We began with a 63-residue minibinder built from two helices, which had no well-defined position on its target, a LuxR-family regulatory protein from Flavobacteriaceae.

The starting binder read: MSKKEEKELRKLMKEMKEKFNEIQSLLASGKKSSKKTIIKKLSELKKVIDKIAKLQKEYAANQ

The target read: MHTLSKLLSDKELVYLSLTYQGVDKKAIAKKLRFKDNRTHRYIEKRIFDKLSVYNWHNAFRRAFYLQLLDRQDFLLIDIQKEASTISTEITEILNSTEIDDKEKELVIYLALLSFQIKIEYSYLFKEKE

In silico complex, binder last:
């Protein structure tokens, strides 16, 4: 089950998650540090090719089937548990000798971004709307 | 949620974002000496998250 996350890169997984949550493309580009709007089409094509789909509807269905998306990440979240999990993951990345420092920055940034999105989407701010 | 609780939540979310930015800045510097500071900042971030979680539980209990 856990090995399926390697089908998509970390950036592709975050892109998929943001798109599923309905985040607009300009906000996605800002969060992922895109310098060129054509990057959206490049990433979308890579995701579609890797999942063997032609549209986002089927991309999401395939992603849930393959467990690349988890509904609990978007509807119910124990933020204290998630905070402990991400703290452990970041500490492990920082201690790794197999990952260079530039890659550590990117991986940790994407992990923190994913966690921030889960908090903002899942419960307190959604209920206010 | 009251206006007071909403203001408190907004303040905590801003603090959380500031801690995220601080950690990213330390990571971007690339300095080995930043590792201990990053771990300390993660602990501070967790404290902010604990406050947000407490506010959530108080709100749910009052429904």
């Amino acid at each position: 089950m856990h090995t399926l996350s390697k089908l998509l890169s970390d950036k592709e997984l975050v892109y998929l998650s943001l798109t599923y949550q309905g985040v607009d493309k300009k906000a996605i580009a800002k969060k992922l540090r895109f310098k060129d709007n054509r990057t959206h089409r490049y990433i979308e094509k890579r995701i579609f090719d890797k999942l063997s789909v032609y549209n986002w509807h089927n991309a999401f269905r395939r992603a849930f089937y393959l467990q690349l998306l988890d509904r609990q990440d978007f509807l119910l979240i124990d933020i204290q548990k998630e905070a402990s999990t991400i703290s452990t993951e970041i500490t492990e990345i920082l201690n790794s000798t197999e990952i260079d420092d530039k890659e550590k920055e990117l991986v940790i940034y994407l992990a923190l971004l994913s966690f921030q999105i889960k908090i903002e989407y899942s419960y307190l701010f959604k209920e206010k709307e | 949620m009251s206006k007071k609780e909403e203001k408190e939540l907004r303040k905590l979310m801003k603090e959380m974002k500031e801690k995220f930015n601080e950690i990213q800045s330390l990571l971007a510097s690339g300095k080995k000496s930043s590792k201990k500071t990053i771990i300390k900042k993660l602990s501070e971030l967790k404290k902010v998250i604990d406050k947000i979680a407490k506010l959530q539980k108080e709100y749910a209990a009052n429904q």

Every structure and every effect on binding here came from computation, with no experiment behind it. Each trial put mutations into the running best, initially the starting binder, and was judged against it.

## Trial 1

The variant with phenylalanine in place of Asp50, on the binder's second helix, was predicted to bind about as tightly as the running best. Neither version had a reliable placement, so there were no contacts to compare, and the starting design stayed.

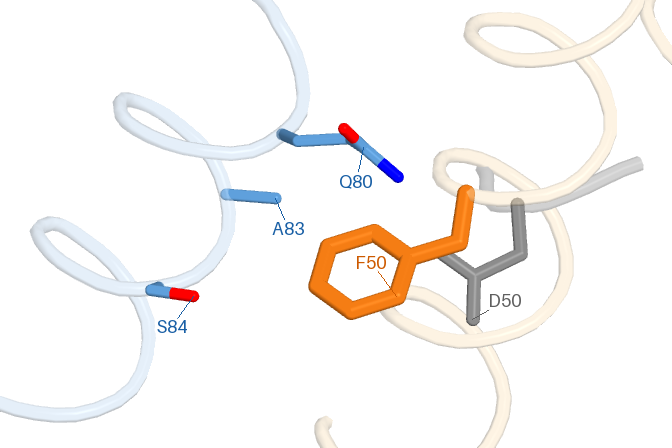
Phenylalanine in place of Asp50, with the old side chain gray, the new one orange, and target residues Gln80, Ala83 and Ser84 blue. In every panel, a dashed line is a polar contact in that particular model; the text counts only contacts that most of the models share.

## Trial 2

With glutamate in place of Gln24 on the first helix, plus glutamate in place of Asp50 and alanine in place of Ile52 on the second, predicted binding weakened. The binder still had no definite position, so contacts could not explain the decline. These mutations were dropped.

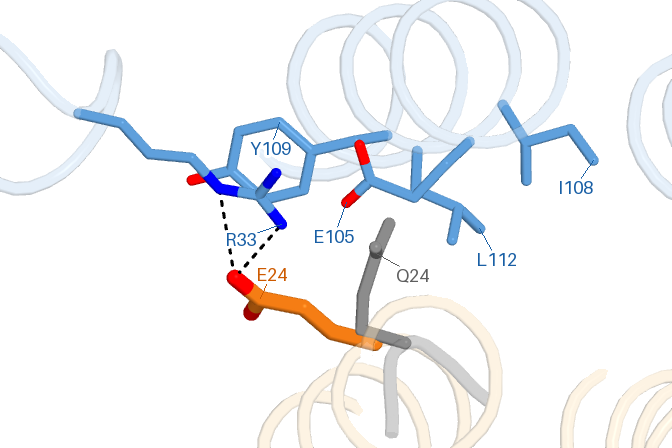
Glutamate in place of Gln24, near target residues Glu105, Tyr109 and Leu112.

## Trial 3

The variant with arginine in place of Lys17 and isoleucine in place of Gln24 was improved in modelled binding. The binder now docked clearly: on its first helix, Arg17 formed a salt bridge with the target's Glu120, and Ile24 lay against the target's Tyr109. A nonpolar side chain plausibly suited that aromatic ring better than an amide, though neither mutation was tested alone. Both were carried forward.

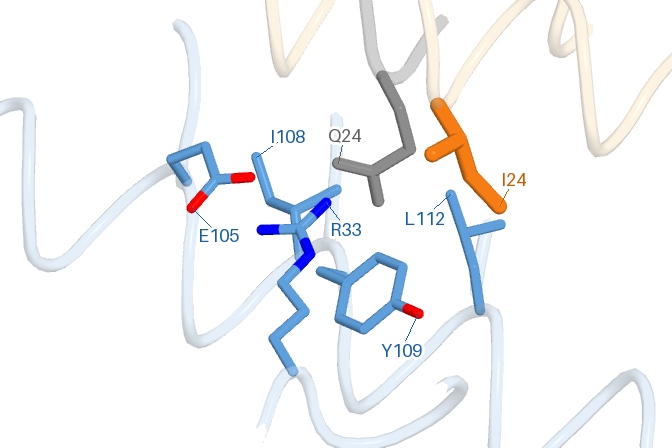
Isoleucine in place of Gln24, near target residues Ile108, Tyr109 and Leu112.

## Trial 4

In this model, serine in place of Leu27, valine in place of Ile52 and leucine in place of Gln56 appeared to leave the binder far worse at binding. On the first helix, Leu27 had met the target's Glu105 and Ile108; on the second, Ile52 had met its Ile79, and Gln56 its Leu76. The placement became uncertain, perhaps because serine and valine offered less nonpolar surface.

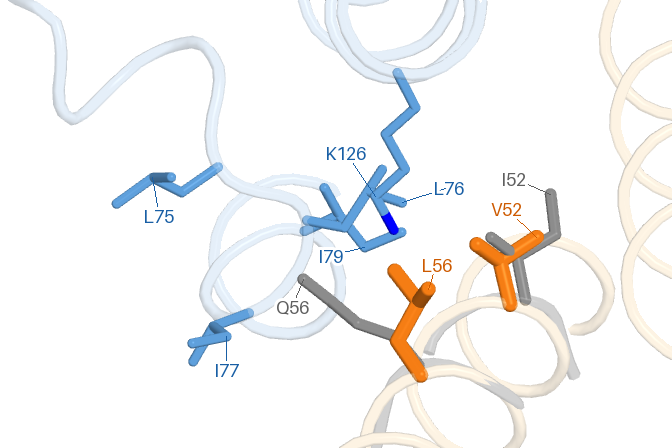
Leucine in place of Gln56 and valine in place of Ile52, overlaid on the earlier placement near target residues Leu76 and Ile79.

## Trial 5

I'd call tyrosine in place of Phe20 a loser for predicted binding. This first-helix phenylalanine had rested against the target's Phe115 and Gln116, and with just a hydroxyl added, the binder no longer docked reliably. Burying a polar group without a partner is costly, which may have been the trouble.

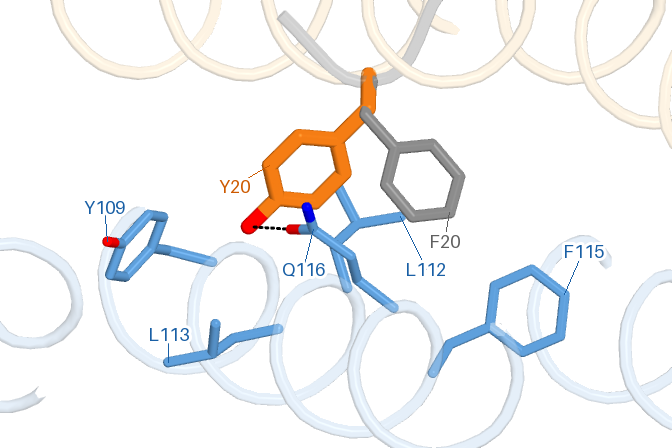
Tyrosine in place of Phe20, near target residues Leu112, Phe115 and Gln116.

## Trial 6

The variant with arginine in place of Met13, tryptophan in place of Phe20 and tyrosine in place of Gln56 was predicted to bind far less tightly. Met13, on the first helix, had lain against the target's Ile119 and Glu120, and the other two residues had also touched the target. No dependable arrangement emerged, possibly because the larger side chains crowded the interface.

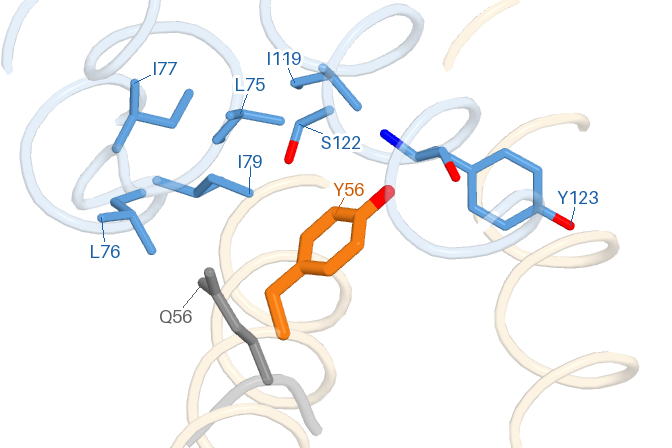
Tyrosine in place of Gln56, near target residues Leu75, Leu76 and Ile79.

## Trial 7

With histidine in place of Arg10, leucine in place of Ile23 and arginine in place of Lys57, computed binding weakened. On the first helix, Arg10 had lacked a lasting partner and Ile23 had touched the target's Leu112; on the second, Lys57 had hydrogen-bonded to the target's Gln80. The variant's position was too uncertain to reveal which mutation mattered.

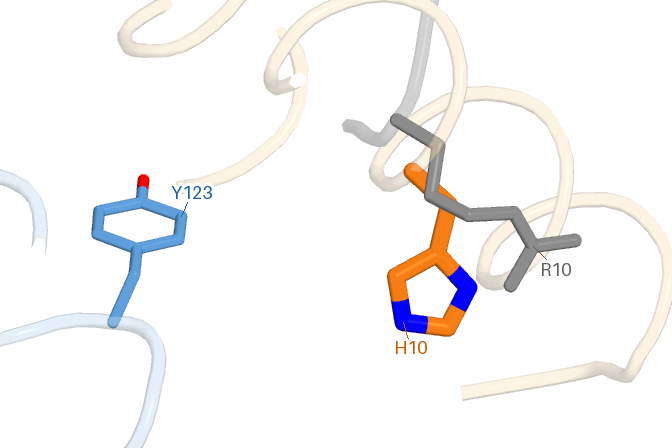
Histidine in place of Arg10, shown with the target's Tyr123.

## Trial 8

Binding-wise, the variant with leucine in place of Ile49 was predicted to be improved. This second-helix position kept its target neighbours, Ile79, Ala83 and Phe115. Elsewhere, the binder's Leu9 and Gln56 reached the target's Phe74, with Gln56 hydrogen-bonding to its backbone, while the binder's Ile52 left the target's Ile79. Moving the side chain's branch point may have let the helices settle more snugly. Leu49 joined the running best.

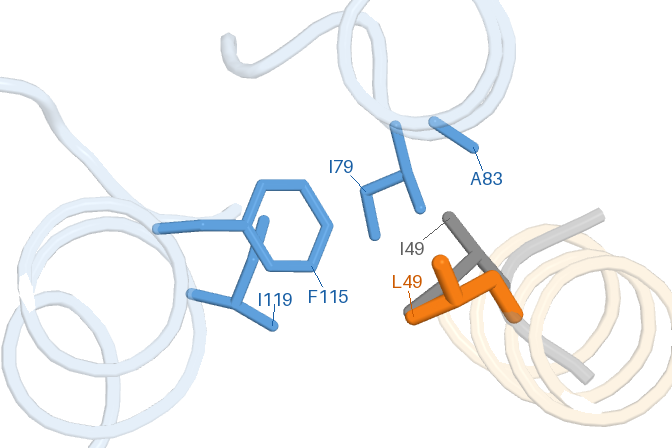
Leucine in place of Ile49, near target residues Ile79, Ala83 and Phe115.

## Trial 9

In this model, proline in place of Ser33 appeared to leave the binder much worse at binding. The serine had made no consistent contact, and proline only grazed the target's Glu105. The binder's Lys32 gained a salt bridge to the target's Asp101, while its Asp50 lost a hydrogen bond to the target's Gln80. Those changes hardly explained so large a drop; proline may have strained the second helix's backbone.

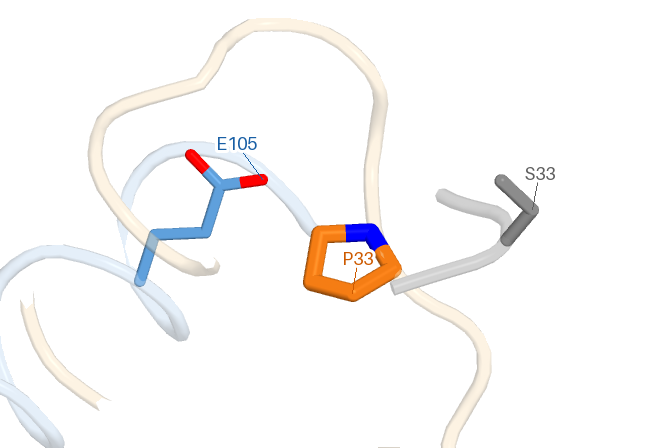
Proline in place of Ser33 near the target's Glu105, with the old binder overlaid on the new placement.

## Trial 10

I'd call tyrosine in place of Arg17, leucine in place of Phe20 and phenylalanine in place of Leu27 a heavy loss for predicted binding. Tyrosine could not supply the salt bridge to the target's Glu120, and two nonpolar contact residues on the first helix changed size. The binder lost its clear placement, with no way to apportion blame.

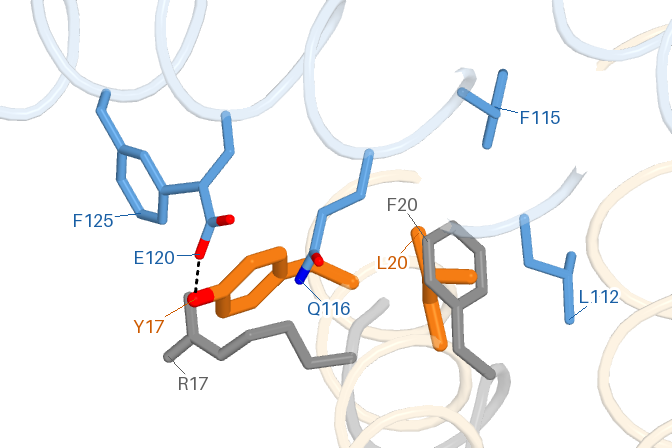
Leucine in place of Phe20 and tyrosine in place of Arg17, near target residues Phe115, Gln116 and Glu120.

## Trial 11

The variant with leucine in place of Ile24 was predicted to bind less tightly than the running best. Both isomers touched the target's Tyr109 and Leu112, so the contacts alone gave no explanation. Perhaps isoleucine's branch, closer to the backbone, fitted this patch better, the opposite of the preference at binder position 49.

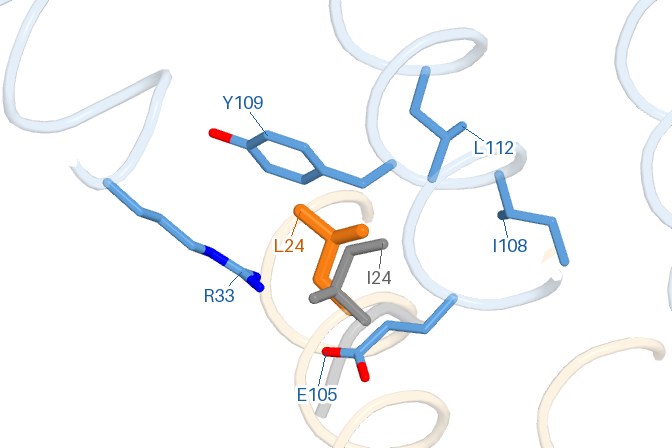
Leucine in place of Ile24, near target residues Tyr109 and Leu112.

## Trial 12

With glutamate in place of Leu9, leucine in place of Ile24 and alanine in place of Leu49, modelled binding weakened sharply. Position 9, on the first helix, kept the target's Tyr123 but lost its Phe74. Alanine kept the target's Ile79 but lost its Ala83 and Phe115. The binder shifted, and its Gln56 gave up the backbone hydrogen bond. New contacts elsewhere apparently could not repay the lost nonpolar packing.

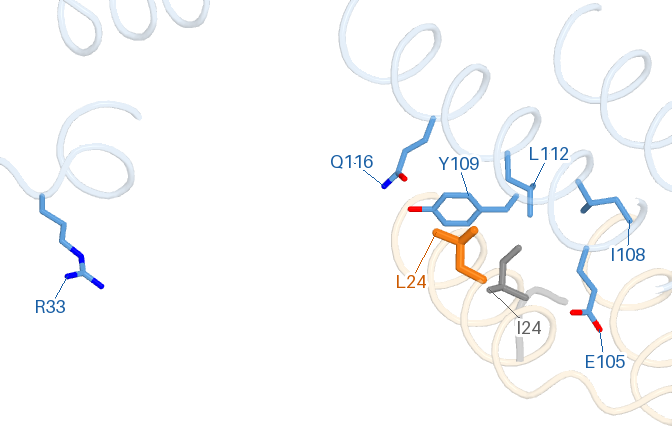
Leucine in place of Ile24, near target residues Tyr109, Leu112 and Gln116.

## Trial 13

The variant with alanine in place of Met1 and tyrosine in place of Phe20 was badly impaired in computed binding. Met1, in the binder's opening loop, had brushed the target's Tyr123; alanine found no stable partner. Tyrosine stayed beside the target's Leu112 and Gln116 but traded its Phe115 for Leu113. That echoed the earlier cost of this hydroxyl, although the alanine may have contributed.

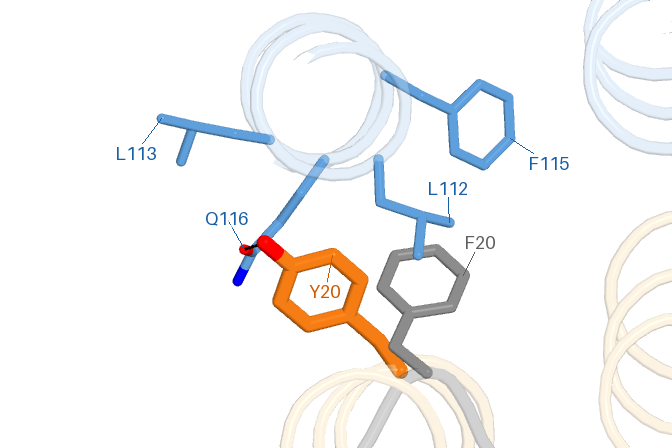
Tyrosine in place of Phe20, near target residues Leu112, Leu113, Phe115 and Gln116.

## Trial 14

In this model, glutamate in place of Met1 and asparagine in place of Leu9 appeared to make binding far worse. Both original residues had touched the target's Tyr123, Met1 only lightly, and Leu9 had also reached its Phe74. Polar replacements probably suited those rings poorly, and the binder could no longer be placed with any certainty.

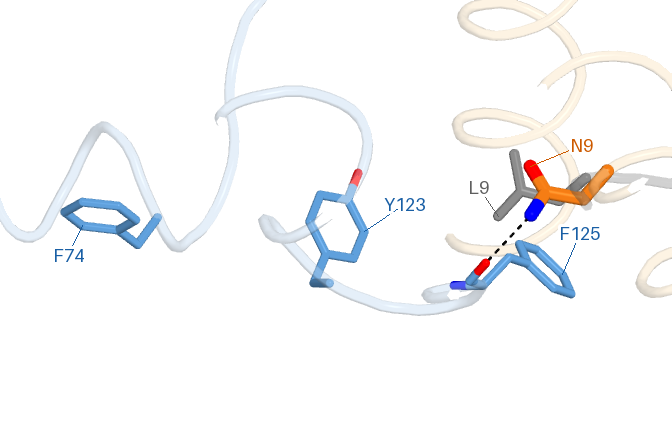
Asparagine in place of Leu9, near target residues Phe74, Tyr123 and Phe125.

## Trial 15

I'd call valine in place of Leu9, lysine in place of Ile23 and leucine in place of Ile24 a big loser for predicted binding. No trustworthy docking remained. Valine may have been too short for the target's Phe74 and Tyr123, and lysine put a charge where isoleucine had met the target's Leu112. The leucine mutation had already fared worse alone.

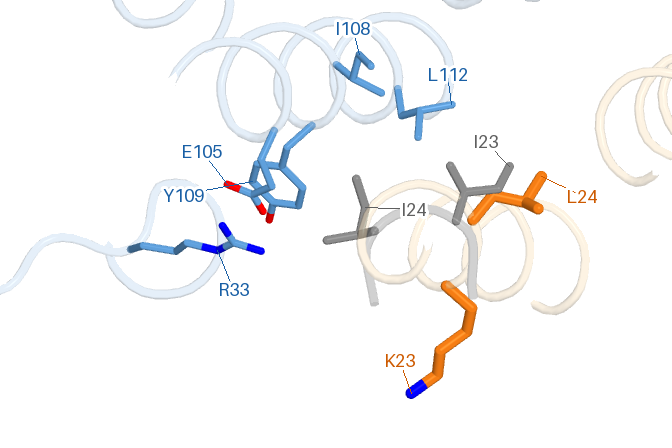
Leucine in place of Ile24 and lysine in place of Ile23, overlaid on the earlier placement near target residues Tyr109 and Leu112.

## Trial 16

The variant with phenylalanine in place of Met13, glutamine in place of Ile39 and isoleucine in place of Lys46 was predicted to bind more tightly. Phe13 kept the target's Ile119 and Glu120 and exchanged its Phe74 for Tyr123. On the second helix, Ile39 and Lys46 had only skimmed the target's Leu94 and Ser84, respectively. Now Gln39 hydrogen-bonded to the target's Thr91, and Ile46 covered its Ala83. Each pairing made chemical sense, though none was isolated, and all three mutations entered the running best.

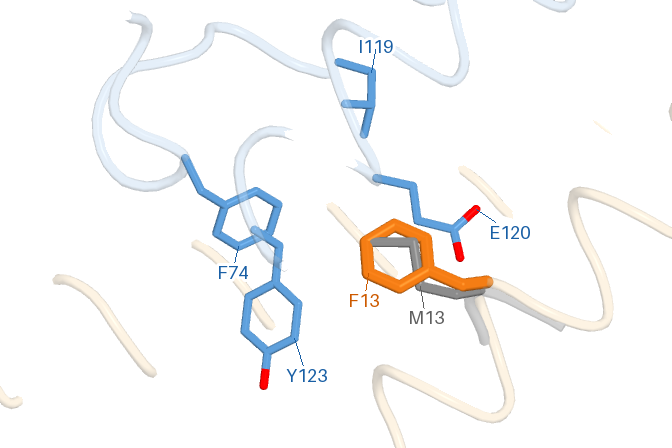
Phenylalanine in place of Met13, near target residues Phe74, Ile119, Glu120 and Tyr123.

## Trial 17

With glutamate in place of Leu9 and phenylalanine in place of Asp50, predicted binding weakened greatly. Glu9 lost leucine's contact with the target's Phe74, kept its Tyr123 and formed a salt bridge with its Lys126. Phe50 leaned on the target's Gln80 and Ala83, where aspartate had scarcely reached Gln80. The binder shifted, and this trial alone could not separate the two effects.

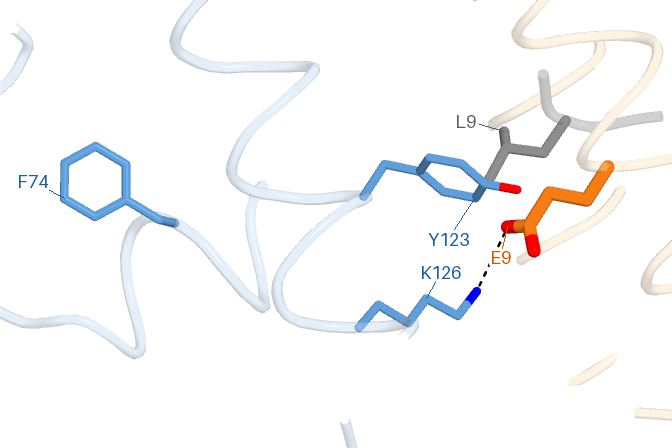
Glutamate in place of Leu9, near target residues Phe74, Tyr123 and Lys126.

## Trial 18

Binding-wise, the variant with only glutamate in place of Leu9 was predicted to be severely impaired. Again the binder shifted, and Glu9 paired with the target's Lys126 while losing its Phe74. This mutation was therefore enough for a large drop. A salt bridge, which competes with water, was probably a poor exchange for leucine sheltered against aromatic rings.

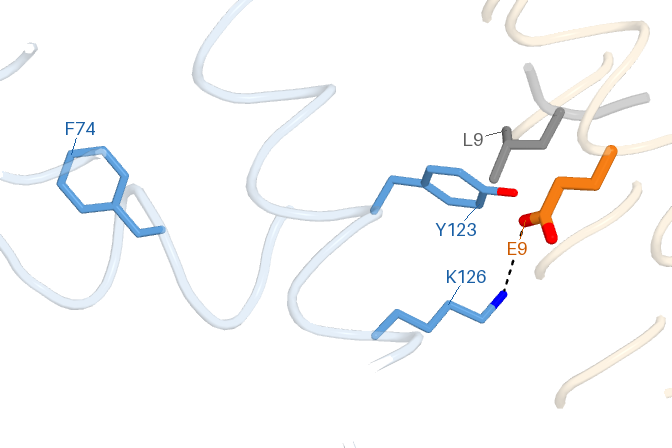
Glutamate in place of Leu9, shown with the target's Phe74, Tyr123 and Lys126.

## Trial 19

In this model, valine in place of Leu42 and phenylalanine in place of Asp50 appeared to leave the binder far worse at binding. On the second helix, valine still touched the target's Ile90, and Phe50 again met its Gln80 and Ala83. The first helix gained contacts with the target's Phe125, but Ile24 lost the target's Glu105 and Ile108, and Gln39 lost its hydrogen bond to the target's Thr91. Either mutation could have disturbed the fit, and neither was kept.

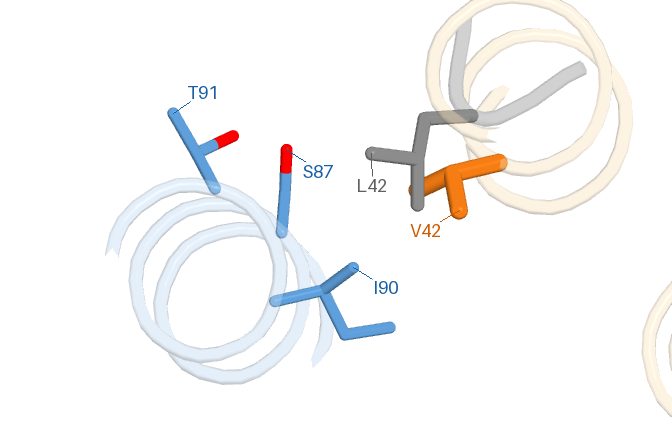
Valine in place of Leu42, near target residues Ser87, Ile90 and Thr91.

## The design and its lessons

The best design overall came from trial 16: MSKKEEKELRKLFKEMREKFNEIISLLASGKKSSKKTIQKKLSELIKVLDKIAKLQKEYAANQ

It carried Phe13, Arg17, Ile24, Gln39, Ile46 and Leu49, had a well-defined modelled interface, and was predicted to bind far better than the start.

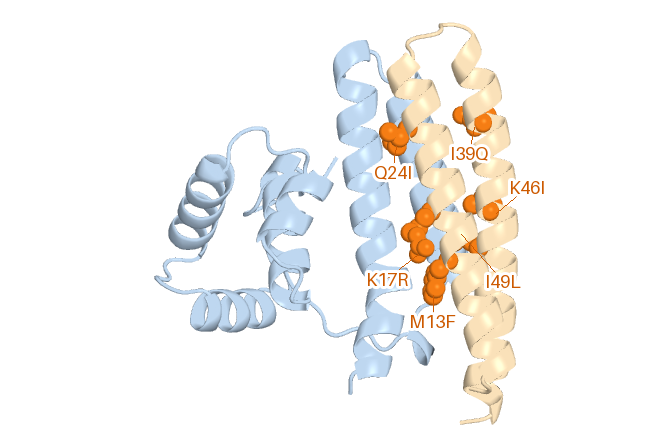
The whole final complex, with the target pale blue, the binder pale orange and the side chains that differ from the start as orange spheres.

So what did this target want? Along the binder's first helix, the predictions favored a largely nonpolar face: Leu9 against the target's Phe74 and Tyr123, Phe20 against its Leu112, Phe115 and Gln116, and Ile24 against its Tyr109 and Leu112. Single mutations supported each of those choices. The evidence for Phe13 by the target's Ile119, Leu27 by its Ile108 and positively charged Arg17 opposite its Glu120 came only from combinations.

Along the second helix, the predictions favored Leu49 against the target's Ala83 and Phe115 and, less certainly, nonpolar Ile46 and Leu42 against its Ala83 and Ile90. Polar side chains supplied hydrogen bonds on either side: Lys35 to the target's Asn95, Gln39 to its Thr91, and Gln56 to its backbone at Phe74 and Ile77.

On the binder, the predictions argued against glutamate at position 9, tyrosine at 20 and proline at 33. They also warned against treating isomers as interchangeable, since they favored isoleucine at 24 and leucine at 49.